Client: The target is small ribosomal subunit protein uS5 from Chloroflexota: MVNFDKRNNNEGRQRRGRGNRRRQQMDEDEGPSLIERVVKIRRVSKVVKGGRNLSFNAMVVVGDGNGNVGADLGSASTVPDAIRKATVNAKKTMKHVVLNQDTLTHESVERFSGARVLLRPAAPGTGVIAGGGVRAVMEAVGVKDVLSKTFGSHNTINIVKCTLKAMYAMRDPKTEFNRRRQLSTNNNDSEATV

The starting antibody Fv, with heavy (HC) and light (LC) chains each numbered sequentially, is: VH: EVQLVESGGGLVKPGGSLRLSCAASGYTITDYNIHWVRQAPGKGLEWIGYIIPSNGYTHYNEKFKTRFTISVDKAKNSAYLQMNSLRAEDTAVYYCTRLISLLRAFAYWGQGTLVTVSS VL: DIQMTQSPSSLSASVGDRVTITCRASEDLILRLAWYQQKPGKVPKLLIYDASSLHTGVPSRFSGTGSGTDYTLTISSLQPEDVATYFCQQNNAQSRTFGQGTKLEIK

Consultant: All structures and binding effects here come from computation, not measurement.

Client: The first mutant pairs HC p.Tyr57Phe with LC p.Ile30Leu. The tyrosine rests against target Ile35 and Gly65, the isoleucine against target Val38, Val39 and Ile41. Weaker or stronger?

Consultant: Weaker, by prediction. No reliable pose emerges, so contacts cannot explain why. The starting design stays the baseline.

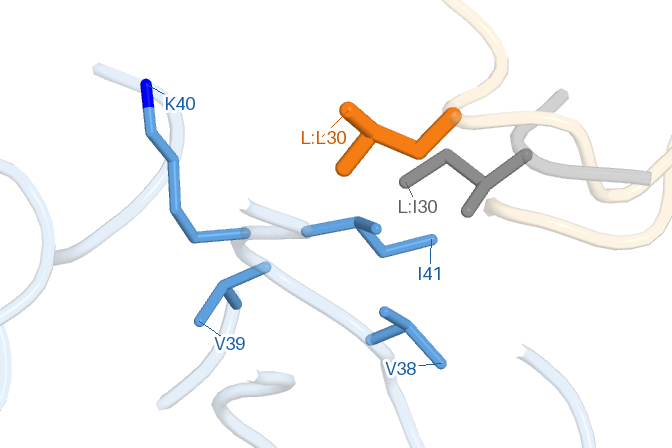
LC p.Ile30Leu beside target Val38 to Ile41, with the old side chain gray, the new one orange and target residues blue. Only one of the repeated predictions is pictured each time, with dashes for its possible hydrogen bonds; the text counts only contacts that most of the models share.

Client: If LC p.Ile30Leu comes with LC p.Asn92Gln instead, would you call the binder stronger or weaker? LC Asn92 touches target Arg37 and hydrogen-bonds to it through its own backbone.

Consultant: Stronger in the model, and both changes enter the baseline. LC Leu30 touches target Val39, while LC Gln92 keeps the Arg37 contacts and adds a hydrogen bond to the target's Val38 backbone. The longer amide's reach may help, though neither change is isolated.

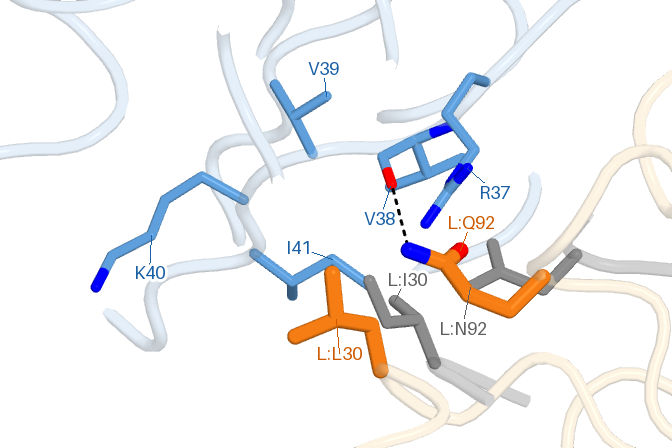
LC p.Ile30Leu and LC p.Asn92Gln beside target Arg37 to Ile41.

Client: Does HC p.Tyr32His with LC p.Ala93Gly improve on that baseline? The tyrosine lies against target Glu28, and the alanine grazes target Arg37.

Consultant: No, predicted binding is on a par, so neither is kept. HC His32 meets target Asp27 instead, and LC Gly93 remains marginal, which suggests an even trade.

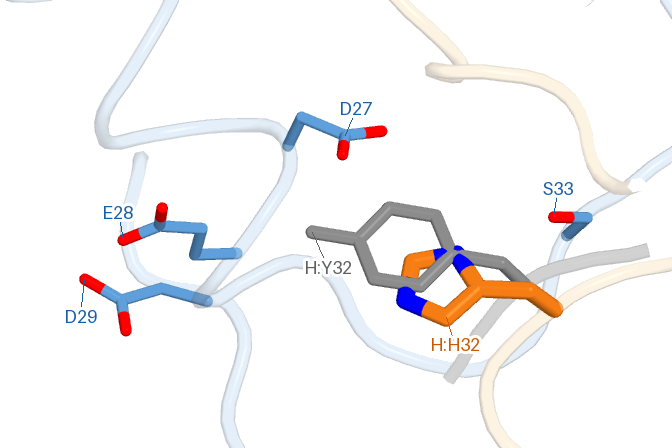
HC p.Tyr32His near target Asp27, Glu28, Asp29 and Ser33.

Client: What happens with HC p.Asn55Gln and HC p.Leu102Tyr? The asparagine hydrogen-bonds to the target's Asp64 backbone, and the leucine contacts target Arg84.

Consultant: Predicted binding gets far weaker, and both are dropped. Either larger side chain might fit poorly, but there is no trustworthy pose to show the cause.

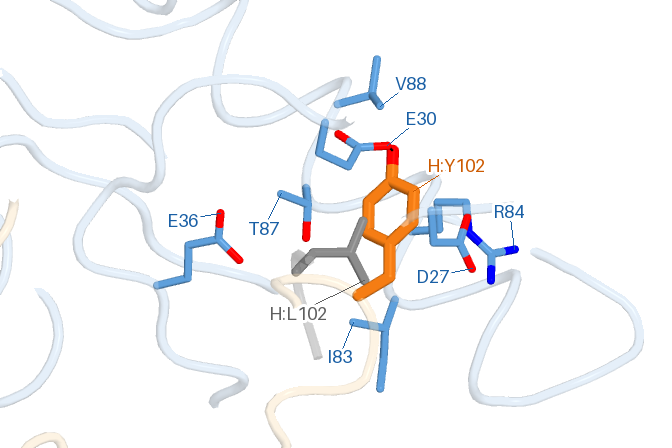
HC p.Leu102Tyr among target residues including Glu36, Ile83, Arg84 and Thr87.

Client: Is HC p.Asp31Lys with LC p.Ser53Tyr harmful or helpful? The aspartate only brushes the target's Gly31 to Ser33 loop, and the serine hardly reaches target Pro80.

Consultant: Helpful, according to the prediction, and both join the baseline. The pose shifts, the backbone of HC Lys31 bonds to target Ser33, and LC Arg32 gains target Ile83. LC Tyr53 covers target Thr78 and Pro80 and hydrogen-bonds to the Val79 backbone. A ring with a hydroxyl plausibly suits the start of this helix, offering both packing surface and a partner for exposed backbone, though the pair shares the credit.

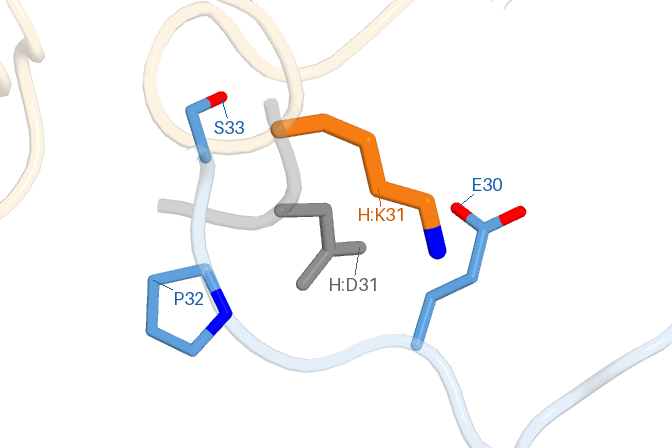
HC p.Asp31Lys near target Glu30, Pro32 and Ser33.

Client: What would you anticipate from LC p.Tyr53Ser with LC p.Gln92Asn? These replace the residues bonding to the target backbone at Val79 and Val38.

Consultant: A large decline in predicted binding, so the baseline holds. The binder moves, bringing HC Arg104 against target Glu36. LC Ser53 has no lasting contact, and LC Asn92 keeps only its backbone bond to target Arg37. Both shorter side chains probably fall short of their partners.

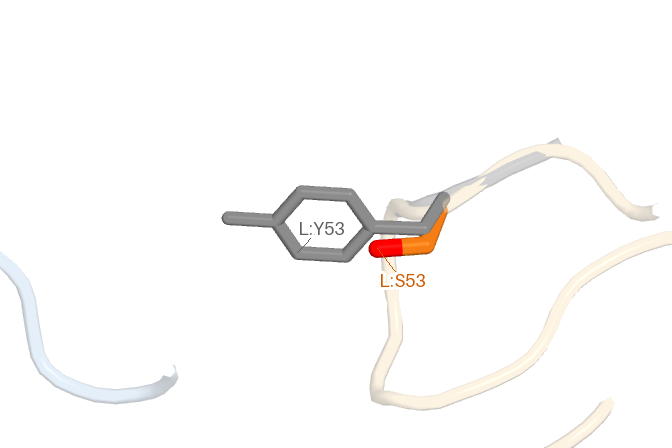
LC p.Tyr53Ser, with the old binder laid onto the new pose and no target residue close enough to draw.

Client: Weaker or stronger with LC p.Tyr53Asn alone, replacing the ring at target Thr78 to Pro80?

Consultant: Weaker, as computed, and it is not kept. In an altered pose, LC Asn53 only skims target Pro80. This isolates the tyrosine's value and suggests that a small polar group cannot replace it.

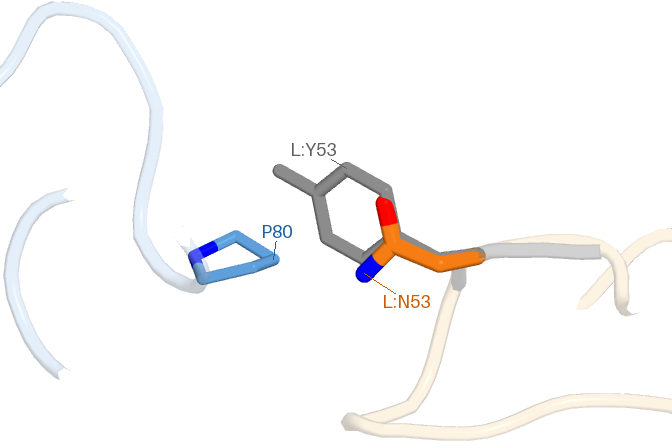
LC p.Tyr53Asn near target Pro80, with the old binder laid onto the new pose.

Client: HC Lys31 bonds through its backbone to target Ser33. Would HC p.Lys31Gln make a stronger or weaker binder?

Consultant: Neither; predicted binding is comparable, and lysine stays. The pose shifts, but glutamine makes the same backbone bond, so the positive charge seems dispensable.

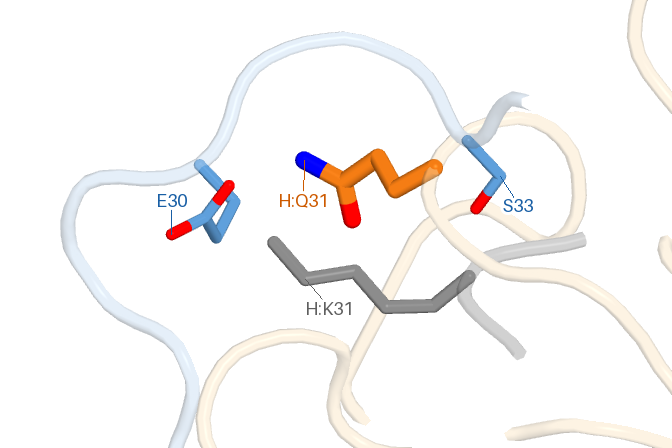
HC p.Lys31Gln near target Glu30 and Ser33.

Client: HC Phe106 has no consistent target contact. Does HC p.Phe106Glu improve binding over the baseline?

Consultant: Yes, predicted binding improves, and the change is carried forward. HC Glu106, in CDR-H3, forms a salt bridge with target Arg23. As the pose adjusts, HC Lys31 bonds to the target's Asp27 backbone and HC Leu102 gains target Glu36 and Val38, while LC Arg32 loses target Ile83. The new charge pair is a likely cause, perhaps aided by this repacking.

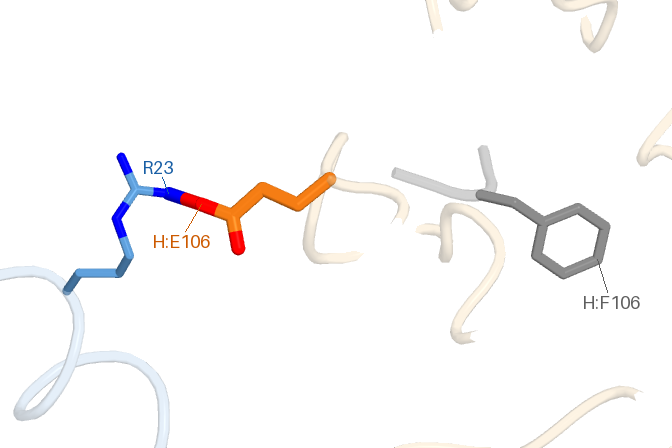
HC p.Phe106Glu near target Arg23, with the old binder laid onto the new pose.

Client: What happens if we go with HC p.Ile52Val? The isoleucine sits against target Leu34 and Ile35.

Consultant: Modelled binding is roughly unchanged, so isoleucine stays. The smaller valine only grazes target Ser33 to Ile35. HC Thr30 and HC Asn33 gain hydrogen bonds to target Ser33 while HC Lys31 loses some of its own, so local rearrangement may offset the looser packing.

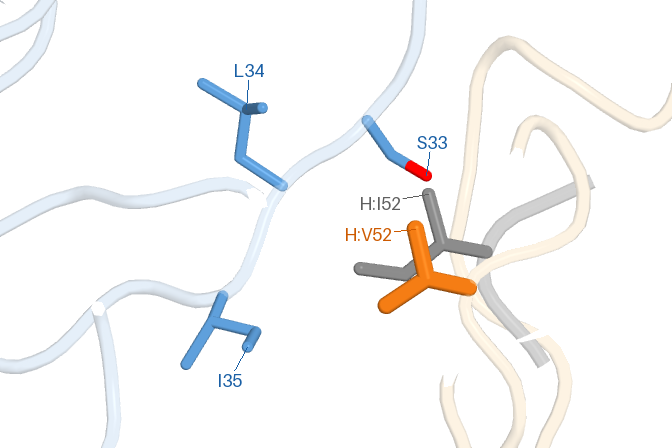
HC p.Ile52Val beside target Ser33, Leu34 and Ile35.

Client: Is HC p.Ser54Arg with LC p.Arg32Tyr harmful or helpful? The serine lightly touches target Pro32 and Ser33, and the arginine leans on target Val38.

Consultant: Very harmful, the prediction says, and both are discarded. HC Arg54 meets target Pro32, and LC Tyr32 meets target Val38 and Ile83. However, the pose moves: HC Lys31 loses its bond to target Asp27, HC Asn33 its packing with target Ser33, and LC Tyr53 its contact with target Thr78. The new side chains may gain local contact at the expense of overall fit.

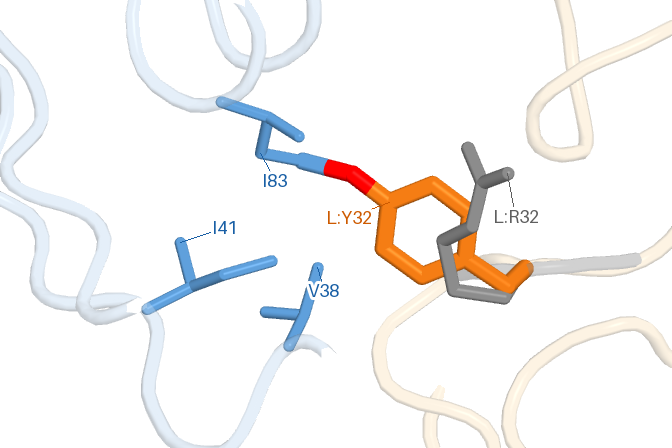
LC p.Arg32Tyr near target Val38, Ile41 and Ile83, with the old binder laid onto the new pose.

Client: What would you anticipate from HC p.Tyr57Phe with LC p.Asp50Ile? The tyrosine still contacts target Ile35 and Gly65, and the aspartate target Pro80.

Consultant: Essentially no change in predicted binding, and neither is adopted. HC Phe57 keeps the same partners, LC Ile50 touches target Val79 as well as Pro80, and hydrogen bonds around target Ser33 reshuffle. The tyrosine's hydroxyl looks unnecessary here, although the first mutant cautions that context may matter.

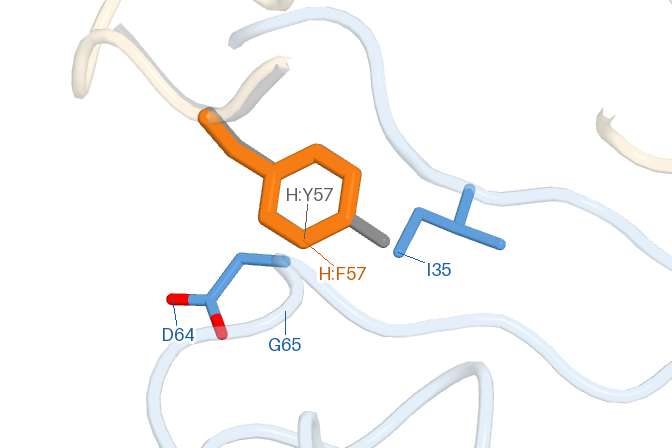
HC p.Tyr57Phe near target Ile35, Asp64 and Gly65.

Client: Weaker or stronger with HC p.Lys31Leu and HC p.Leu102Val? The lysine engages target Asp27, Gly31 and Ser33. The leucine nestles between the target's strand residues Glu36, Arg37, Val38 and Val60 and its helix residues Ile83 and Thr87.

Consultant: Neither, by prediction, so the baseline stands. HC Leu31 keeps the backbone bonds to target Ser33, and HC Val102 retains target Glu36, Ile83 and Thr87. HC Leu103 loses target Arg84, while LC Arg32 regains target Ile83. The surviving contacts apparently suffice.

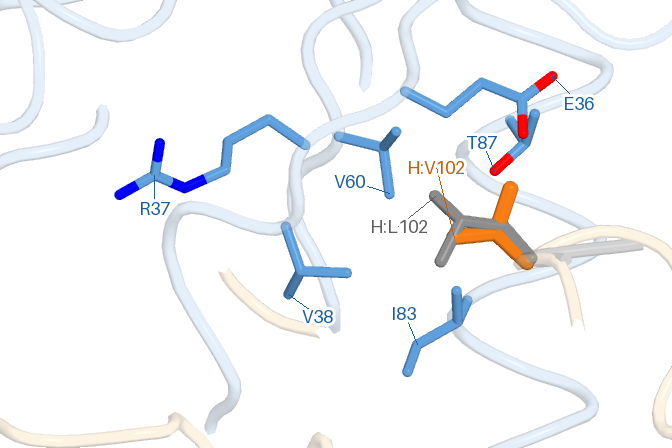
HC p.Leu102Val among target Glu36 to Val38, Val60, Ile83 and Thr87.

Client: Would HC p.Leu102Phe, in that same pocket, give a stronger or weaker binder?

Consultant: Neither; computed binding is comparable, and leucine stays. Phenylalanine keeps the leucine's partners and adds a bond from its backbone to target Glu36, but HC Leu103 loses its bond to target Arg84, and contacts at target Ser33 rearrange. The pocket seems to accept nonpolar side chains of several sizes.

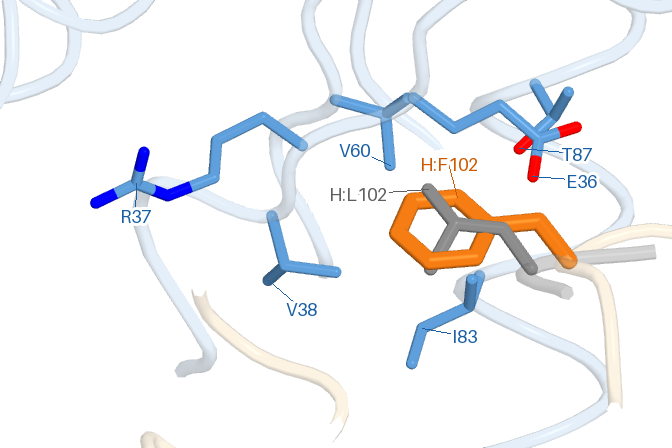
HC p.Leu102Phe among target Glu36 to Val38, Val60, Ile83 and Thr87.

Client: Does LC p.Leu30Ile with LC p.Arg32Lys improve binding? Both old residues touch target Val38, and the leucine also touches target Val39.

Consultant: No, predicted binding is on a par, and neither is kept. LC Ile30 adds target Lys40 and Ile41, and LC Lys32 holds target Val38, but HC hydrogen bonds to target Asp27 and Arg84 disappear. Gains and losses may cancel.

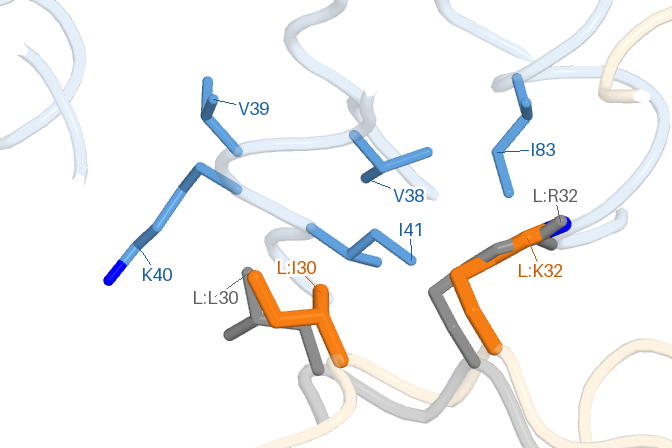
LC p.Leu30Ile and LC p.Arg32Lys near target Val38 to Ile41 and Ile83.

Client: Which design comes out best overall?

Consultant: The one carrying HC p.Asp31Lys, HC p.Phe106Glu, LC p.Ile30Leu, LC p.Ser53Tyr and LC p.Asn92Gln. It has a confidently modelled interface and is predicted to bind far better than the start: VH: EVQLVESGGGLVKPGGSLRLSCAASGYTITKYNIHWVRQAPGKGLEWIGYIIPSNGYTHYNEKFKTRFTISVDKAKNSAYLQMNSLRAEDTAVYYCTRLISLLRAEAYWGQGTLVTVSS VL: DIQMTQSPSSLSASVGDRVTITCRASEDLLLRLAWYQQKPGKVPKLLIYDASYLHTGVPSRFSGTGSGTDYTLTISSLQPEDVATYFCQQNQAQSRTFGQGTKLEIK

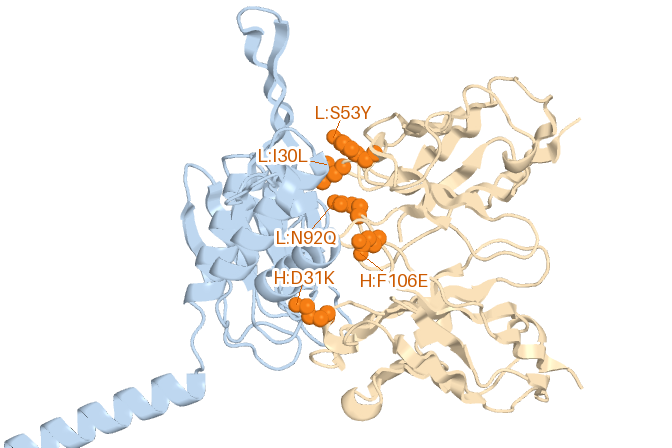
The whole final complex, with the target pale blue, the binder pale orange and side chains that differ from the start as orange spheres.

Client: So what does this target want from a binder?

Consultant: The predictions most clearly favor tyrosine at LC 53, against target Thr78 to Pro80, and glutamate at HC 106, opposite target Arg23. Glutamine at LC 92, reaching the target's Val38 backbone, also looks favorable, though only paired changes support it. In the final model, nonpolar HC Leu102 sits between the target's strands and helix, HC Arg104 forms salt bridges with target Asp27 and Glu30, and HC Ile52 and HC Tyr57 cover target Ile35.

There is latitude at HC 31, where lysine, glutamine and leucine all bond through the backbone, and at HC 102 among leucine, valine and phenylalanine. The predictions disfavor small polar residues at LC 53, HC Gln55 combined with HC Tyr102, and HC Arg54 combined with LC Tyr32. They favor reaching new backbone or charged partners while preserving the surrounding fit, since extra contact alone often brings no gain.